Editing an antibody Fv against a DNA-binding protein from Clostridium

The target is a DNA-binding protein from Clostridium, and the binder is an antibody Fv with one heavy and one light chain, each numbered sequentially as shown.

Target sequence: MSKSTIVYKTREVAEMTKKPVATITNEIRKGNIKATKVGKEYLIPQIELYRFLGIETTPQDMDRELYIKDLENKIRVYEFKIKSLKNAIESVENVLRY

Starting design: VH: EVQLVESGGGLVQPGGSLRLSCAASEISLRYAFMRWVRQAPGKGLEWVSDILSPRNKFYADSVKGRFSISRDNSKNTMYLQMSDLRAEDTAVYYCARESSSSGSFPLVWGQGTTVTVSS VL: DIQMTQSPASLSASVGDRVTISCQASQDIDDYLNWYQHKPGRAPKLLIFDADNLHTGVPSRFSGSGSGTHFTLTISSLQPEDIATYYCLQYYDSPITFGGGTKVEIK

Predicted complex (target, then binder):
Amino acid sequence: MSKSTIVYKTREVAEMTKKPVATITNEIRKGNIKATKVGKEYLIPQIELYRFLGIETTPQDMDRELYIKDLENKIRVYEFKIKSLKNAIESVENVLRY
Amino acid sequence: EVQLVESGGGLVQPGGSLRLSCAASEISLRYAFMRWVRQAPGKGLEWVSDILSPRNKFYADSVKGRFSISRDNSKNTMYLQMSDLRAEDTAVYYCARESSSSGSFPLVWGQGTTVTVSS
Amino acid sequence: DIQMTQSPASLSASVGDRVTISCQASQDIDDYLNWYQHKPGRAPKLLIFDADNLHTGVPSRFSGSGSGTHFTLTISSLQPEDIATYYCLQYYDSPITFGGGTKVEIK
Repeated sequence: MSKSTIVYKTREVAEMTKKPVATITNEIRKGNIKATKVGKEYLIPQIELYRFLGIETTPQDMDRELYIKDLENKIRVYEFKIKSLKNAIESVENVLRY
Repeated sequence: EVQLVESGGGLVQPGGSLRLSCAASEISLRYAFMRWVRQAPGKGLEWVSDILSPRNKFYADSVKGRFSISRDNSKNTMYLQMSDLRAEDTAVYYCARESSSSGSFPLVWGQGTTVTVSS
Repeated sequence: DIQMTQSPASLSASVGDRVTISCQASQDIDDYLNWYQHKPGRAPKLLIFDADNLHTGVPSRFSGSGSGTHFTLTISSLQPEDIATYYCLQYYDSPITFGGGTKVEIK
């Protein structure tokens, strides 16, 4: 049963951590940061970011934080998916023109 | 209604110290990504400092070594300790936090507190 | 650091006019750009995120466009309450940087 999670784009994580984007993407490719790819973008759950940074949390704190952020972040995931689909549709439309 | 309220600004002499506070209502600052941003008179906005965790604090080059950011979760308050203040530190100081709504990196801002560094 | 250049620095327009504000980045920032409205004595307010997404509660007369290095904020019909300074922000790379602002006034 998946839980809704707070997610960040790769460049958001890079800016928050003051690390190069390539560093973040390499850690994802190595499997050290778990992320979901949507279109060309990786989405990194907040809990994976905190694990990567060594930020200690309790299960109760994470459960409460997830509830507080849950609805706010669902829109964010769908917006990424919609943007990816819009870009794909635009590409198809360009091919179909004379 | 989420609000961030800055306080602790005032008039201080060069070389002096001041501590700014950012208190939150209706939202927890625990684990929140928080920032300080300032605006000098007649100038644009300038990033000052970030806190993600006690071990993940960051500062603009212009304030490194003089400013220290911290967070007290029991008081739901973020702080900016400013030392060795200079005239160029005169500004309105805003605290801000990430709003996770709308799928971006937006900042929810306070109203600001004014710091004036003058003899 | 990525430099953000806004133009114009200030403008005056009549109520009902279409207003366009530009923001130019010193390098390609894809769509990692936000627009903020700042009224004197108030907190800055997010208007547009990721170049072209209207933030919740912002009037539909505001819109954003662009990607790469050139971005615009458009107010389709200027209202008296739109008197403010407008800032762009890039978050493509650290440190985050702001444009110099555009002051909008009513004639």

The structures described here, and the direction of every change in binding, come from computation and have not been confirmed by measurement.

The first round makes the edit Y31W/G103N, both in the heavy chain, and the variant is predicted to bind much more weakly. The starting design stays the running best. Heavy Y31, in CDR-H1, packs on target Y50, I55, T57 and D61, and its backbone hydrogen-bonds to Y50. Heavy G103, in CDR-H3, only grazes target R76. The model finds no reliable placement for either new side chain. Tryptophan may simply be too large for the space tyrosine fills, though the asparagine could also be at fault.

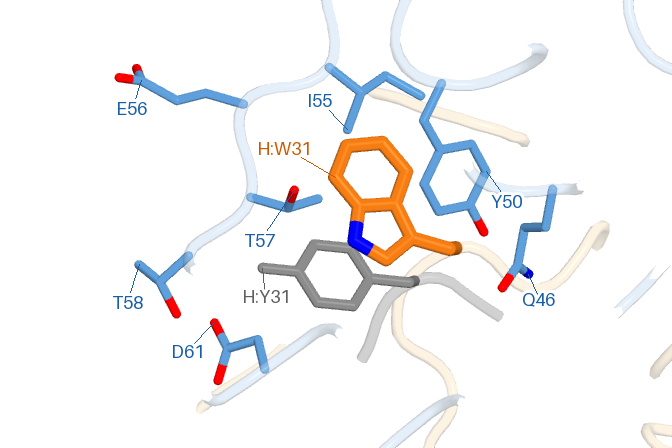
Heavy Y31W, with the old side chain in gray, the new one in orange and target residues Y50, I55, T57 and D61 among those in blue; the variant is laid onto the earlier pose. The close-ups each come from a single predicted structure, whose polar contacts are dashed; the discussion ignores those that don't recur across predictions.

The second round pairs heavy N56F with light Y91M. This too is predicted to be very harmful, and neither edit is kept. Heavy N56, in CDR-H2, has only slight contact with target L53 and I55. Light Y91, in CDR-L3, does more: it hydrogen-bonds to target K9 and packs on E12. The variant's side chains cannot be placed with confidence, but methionine has no hydroxyl to replace tyrosine's hydrogen bond, which may be part of the loss.

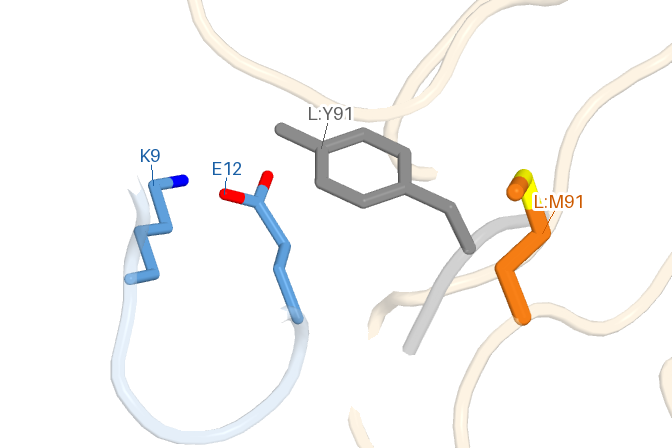
Light Y91M beside target residues K9 and E12.

Next comes heavy E98S with light Y92F, predicted to bind more tightly. Both edits are carried forward. Heavy E98, in CDR-H3, hydrogen-bonds to target Y8 and packs on it, while S98 has no lasting contact. Light F92, in CDR-L3, keeps the backbone hydrogen bond to target R11 and the packing on it, losing only the side-chain hydrogen bond. The local changes are therefore mostly losses and do not explain the gain. The whole pose shifts, however, and heavy S104 now packs on target M16 and makes a backbone hydrogen bond to E12, as heavy F105 gives up its packing on both.

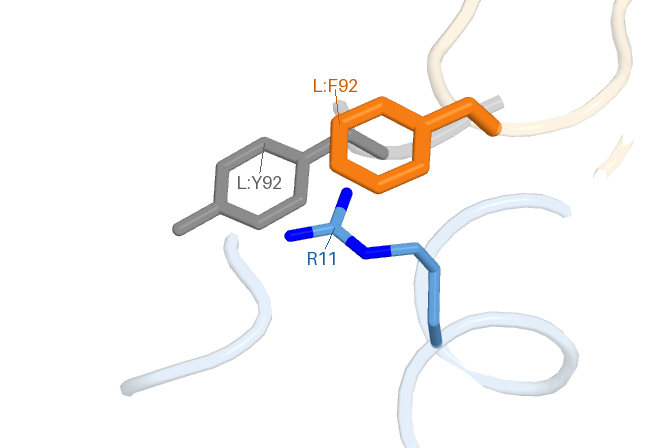
Light Y92F beside target residue R11.

In the fourth round, heavy S101D/light Y32I is predicted to bind much more weakly, so the running best is unchanged. Heavy S101, in CDR-H3, barely meets target I6. Light Y32, in CDR-L1, lays its ring against target K9 and R11. No trustworthy position emerges for either replacement. Isoleucine lacks the aromatic ring that can sit well against long, positively charged side chains, a plausible reason for some of the damage.

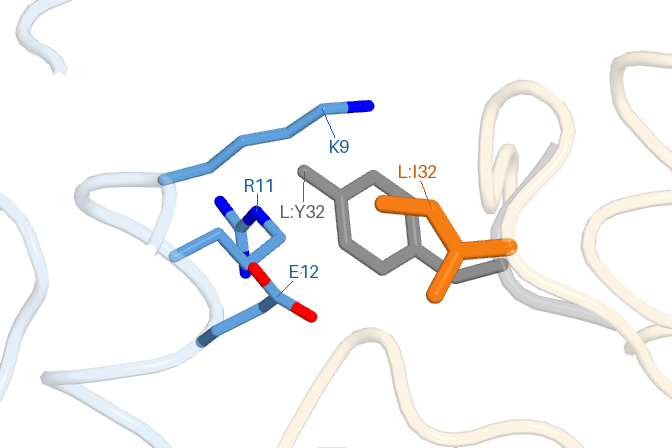
Light Y32I near target residues K9, R11 and E12, with the variant laid onto the earlier pose.

Round five changes two neighbors in CDR-H3, heavy S99N/G103T, and the pair is predicted to be harmful, though less drastically than the edits of the previous round. It is dropped. Heavy S99 has a slight contact with target Y8 that N99 does not hold, and T103 touches Y8 and E12 as lightly as G103 did. The clearer loss is at a distance, where heavy Y31 no longer packs on target I55 and D61. The contacts do not show which edit is responsible.

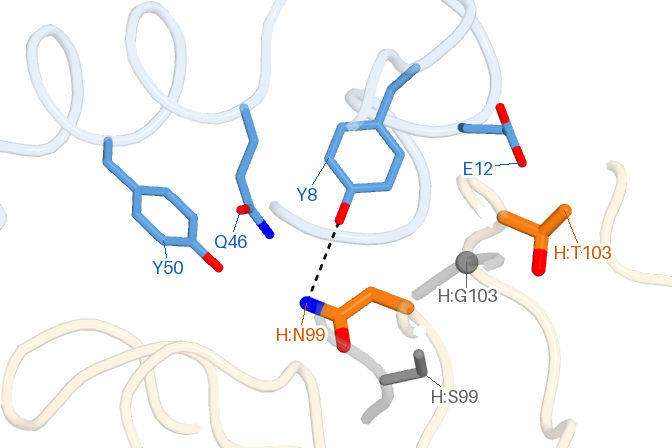
Heavy S99N and G103T, with target residues Y8, E12, Q46 and Y50.

Another heavy-chain pair follows, F58T/S100L, predicted to weaken binding greatly and set aside. Heavy F58, in CDR-H2, packs on target T17 and K18. Heavy S100, in CDR-H3, lightly touches I6, Q46 and L66. The variant's new side chains have no dependable placement. Threonine is much smaller than phenylalanine and would probably cover less of T17 and K18, but the leucine may contribute as well.

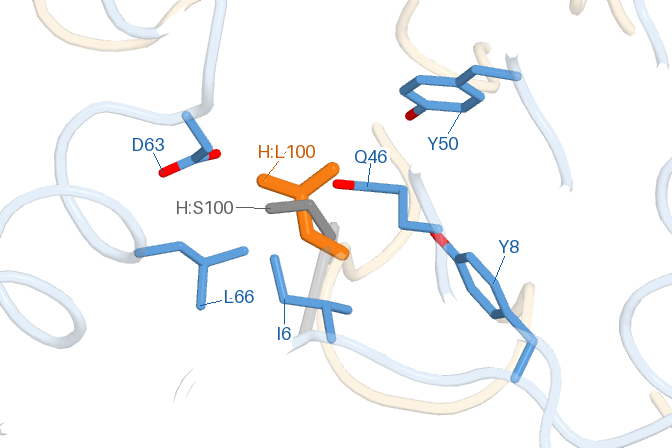
Heavy S100L near target residues I6, Q46 and L66, with the variant laid onto the earlier pose.

The seventh round returns to heavy position 31 with Y31I/S102E, which is predicted to be helpful. Both edits join the running best. Tyrosine's side chain had hydrogen-bonded to target D61 and to the backbone of E56. Isoleucine gives those up and loses I55, but it packs on Y50, T57, D61 and E65 and keeps the backbone hydrogen bond to Y50. Heavy E102, in CDR-H3, replaces a serine that had no steady contact, and it lies near target E72, a like charge. The pose shifts again, bringing heavy S101 against K69. A compact greasy side chain may suit position 31, but the two edits are not separated.

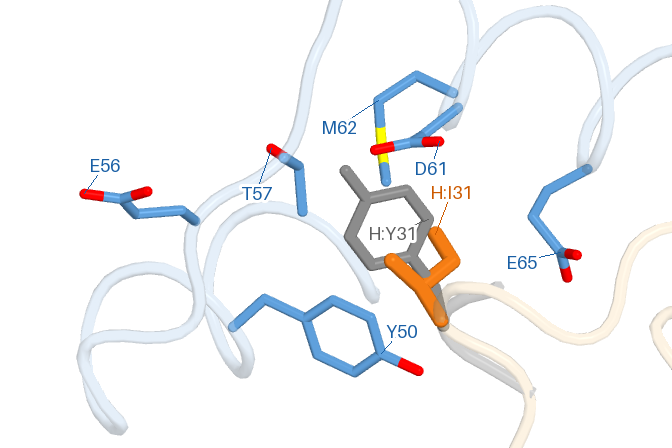
Heavy Y31I among target residues Y50, T57, D61 and E65, with the old binder laid onto the new pose.

Heavy D50G/light T56S is predicted to be strongly harmful, and the running best stands. Heavy D50, in CDR-H2, forms a salt bridge with target K18 despite lying near E15, a like charge. G50 makes no steady contact. In CDR-L2, light T56 packs on target I75 and E79, which S56 only brushes. Losing the charge pair with K18 is a likely cost, even though light S94 gains packing on E15.

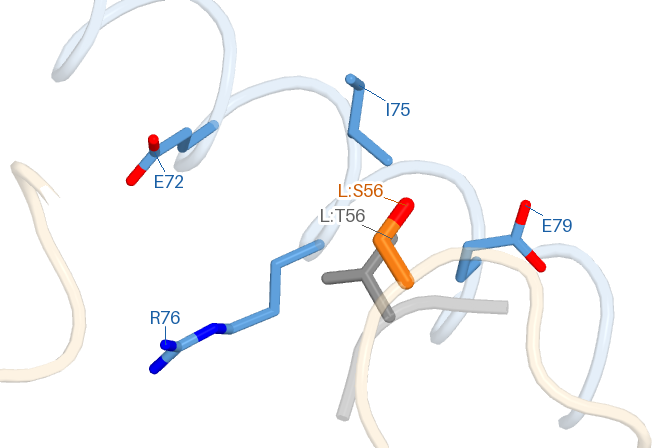
Light T56S near target residues E72, I75, R76 and E79.

Heavy position 50 changes again in D50W/light L54P, and this variant is also predicted to bind much more weakly. It is not adopted. W50 packs on target M16 and K18, so contact is not lacking, but the salt bridge with K18 is gone. Heavy W47 and light S94 also stop packing on K18. Light L54, in CDR-L2, has no steady contact before or after. Packing, it seems, does not make up for the missing negative charge.

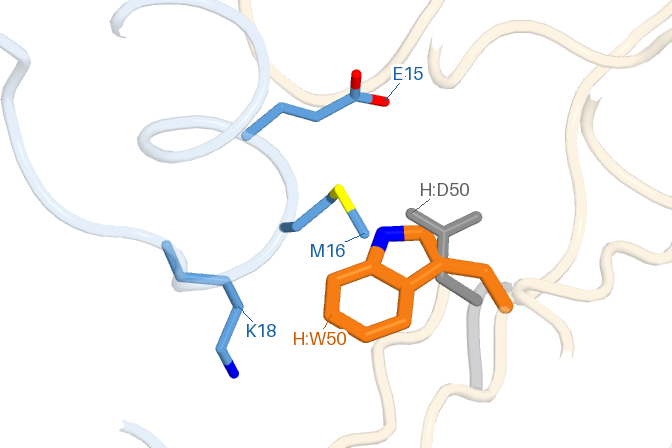
Heavy D50W beside target residues E15, M16 and K18.

Heavy E102W/light Y32D is the tenth round's edit, predicted to be very harmful and not carried on. Heavy E102 sits near the like-charged E72 of the target, and light Y32 packs on K9 and R11. Neither replacement settles into a reliable position. Aspartate could in principle attract the two basic residues, but it has no ring to lay against them, which may matter more here.

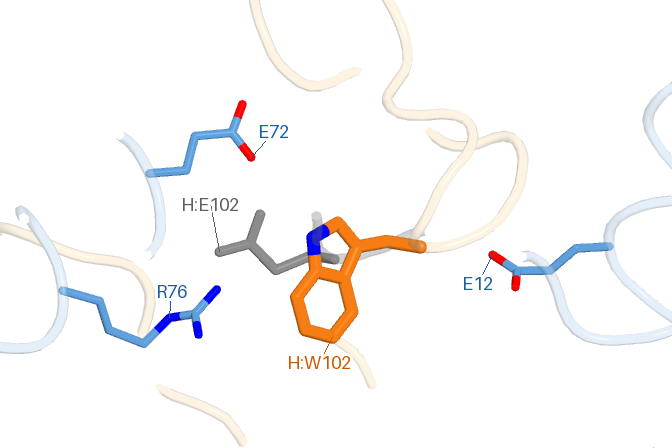
Heavy E102W near target residues E12, E72 and R76, with the variant laid onto the earlier pose.

By contrast, heavy R97K/light D50I is predicted to be harmless, with binding about the same, and the running best is kept as it was. Heavy R97, in CDR-H3, barely reaches target I68, and light D50, in CDR-L2, barely reaches K9. Neither K97 nor I50 holds a steady contact, and heavy R30 loses its packing on D61. Side chains that contribute little can probably be exchanged at little cost.

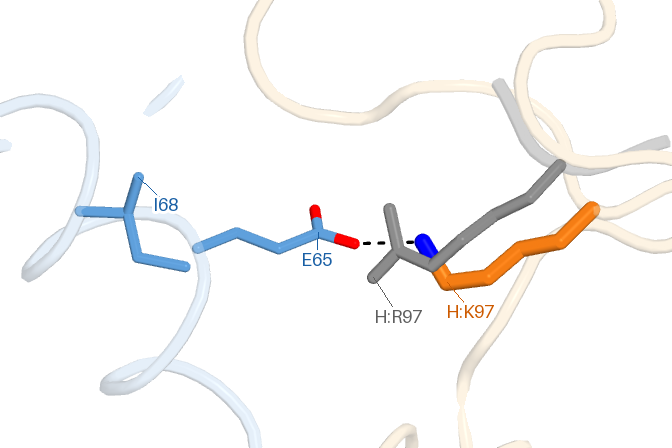
Heavy R97K near target residues E65 and I68.

Round twelve tests heavy S101N/light Y91M, predicted to bind much more weakly and so discarded. Heavy S101 packs on target K69 and E72 and hydrogen-bonds to E72 through both backbone and side chain. N101 loses all of this for faint contact with S4, T5 and I6. Light Y91 packs on E12, whereas M91 only skims E15. The larger asparagine may not fit where serine does, but the methionine is again a possible culprit.

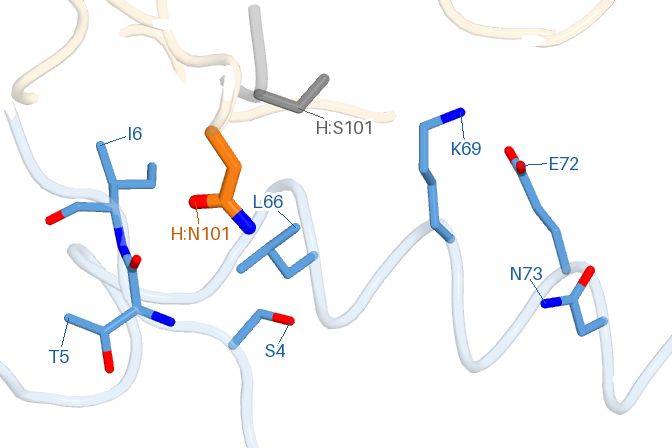
Heavy S101N, with target residues S4, T5, I6, K69 and E72 among those drawn.

With heavy S53G/light F92Y, the variant is predicted to bind more tightly, and both edits are carried forward. Heavy S53, in CDR-H2, packs on target I55, while G53 only touches it, and the neighboring heavy L52 moves its packing from I55 to L53. Light Y92 regains the side-chain hydrogen bond to R11 and keeps the packing and the backbone hydrogen bond. That restored bond may help, though the glycine's share is unknown.

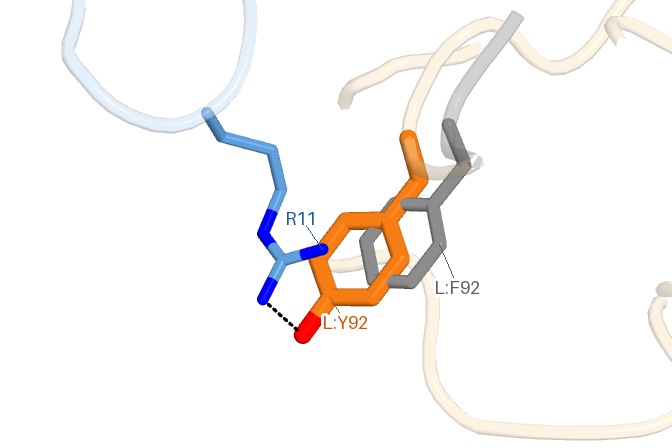
Light F92Y beside target residue R11.

Heavy S104L/light I96S is predicted to be harmful, and the running best remains. Heavy S104, in CDR-H3, packs on target Y8, E12 and M16 and hydrogen-bonds to E12 through both side chain and backbone. L104 keeps the backbone bond and packs on E12, E15 and M16, but loses Y8 and the side-chain bond. Light S96, in CDR-L3, trades isoleucine's packing on E15 for hydrogen bonds to it. Leucine's inability to hydrogen-bond with E12 may account for part of the loss.

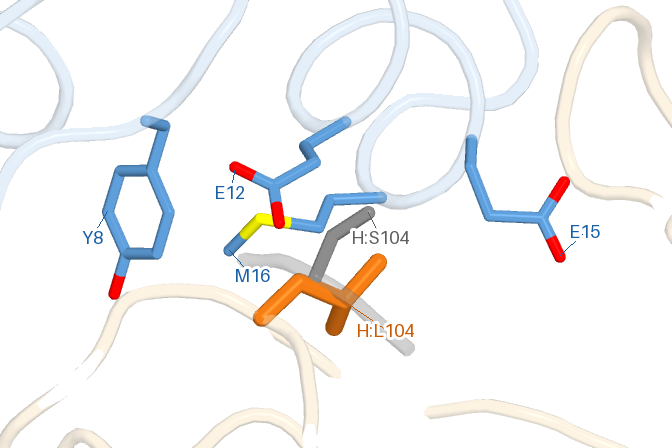
Heavy S104L among target residues Y8, E12, E15 and M16, with the old binder laid onto the new pose.

Round fifteen edits the heavy chain twice, R30W/S104I, and the result is predicted to bind much more weakly. Neither edit is kept. Heavy R30, in CDR-H1, packs on target D61 and forms a salt bridge with it. W30 still packs there and hydrogen-bonds to D61 and to the backbone of E56, but the charge pair is lost. I104 packs on Y8, E12, E15 and M16 yet makes neither of serine's hydrogen bonds to E12. Added contact seems a poor substitute for these polar links.

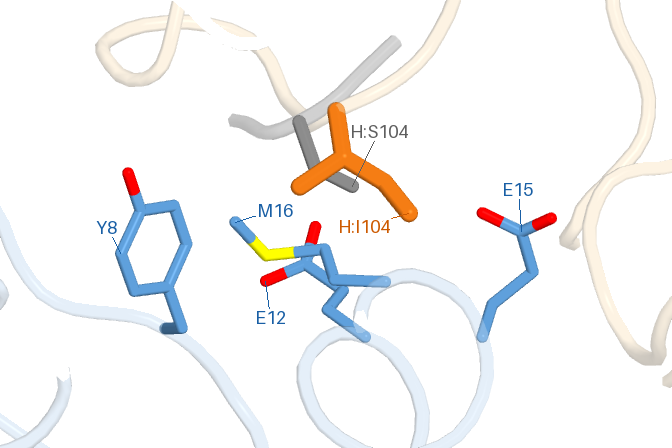
Heavy S104I beside target residues Y8, E12, E15 and M16.

The overall best is therefore the design from the round of heavy S53G/light F92Y. It differs from the start by heavy Y31I, S53G, E98S and S102E, its light chain is back to the original, and it is predicted to bind far more tightly than the starting design.

Final design: VH: EVQLVESGGGLVQPGGSLRLSCAASEISLRIAFMRWVRQAPGKGLEWVSDILGPRNKFYADSVKGRFSISRDNSKNTMYLQMSDLRAEDTAVYYCARSSSSEGSFPLVWGQGTTVTVSS VL: DIQMTQSPASLSASVGDRVTISCQASQDIDDYLNWYQHKPGRAPKLLIFDADNLHTGVPSRFSGSGSGTHFTLTISSLQPEDIATYYCLQYYDSPITFGGGTKVEIK

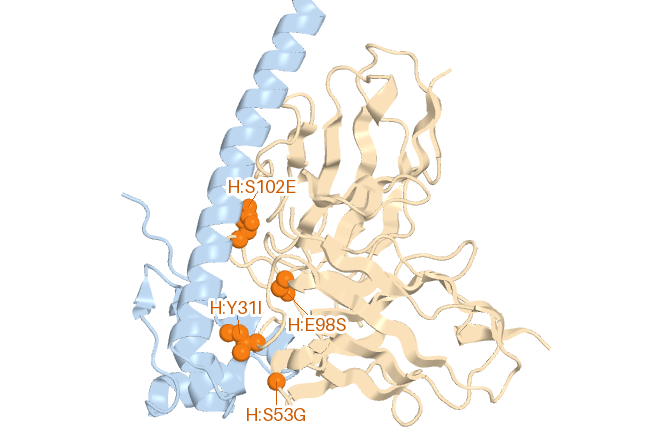
The whole final complex, with the target in pale blue, the binder in pale orange and the side chains that differ from the start as orange spheres.

What does this target want from a binder? The predictions favor matching its charges. Heavy R30 pairs with target D61, heavy R35 with E15 and heavy D50 with K18. Replacing D50 with glycine or tryptophan came with a large predicted loss each time, so an acid looks valuable there. Heavy E102 lies near E72 but also pairs with R76 in the final model.

In CDR-H3, small polar side chains are favored at heavy 101 and 104, where serine hydrogen-bonds to the target's helices. Aspartate and asparagine at 101, and leucine and isoleucine at 104, all appeared in weaker variants. Heavy G103 is also best left alone on present evidence, since asparagine and threonine both came with losses. At heavy 31, isoleucine is favored over tyrosine, and tryptophan is best avoided.

The light chain's main task is to offer aromatic rings to target K9, R11 and E12. Tyrosine is favored at light 32, where isoleucine and aspartate both accompanied large losses, and at light 91, where methionine did so twice. Light 92 accepts tyrosine or phenylalanine. Every round changed two residues at once, so these lessons are strongest where different partners gave the same result, and tentative elsewhere.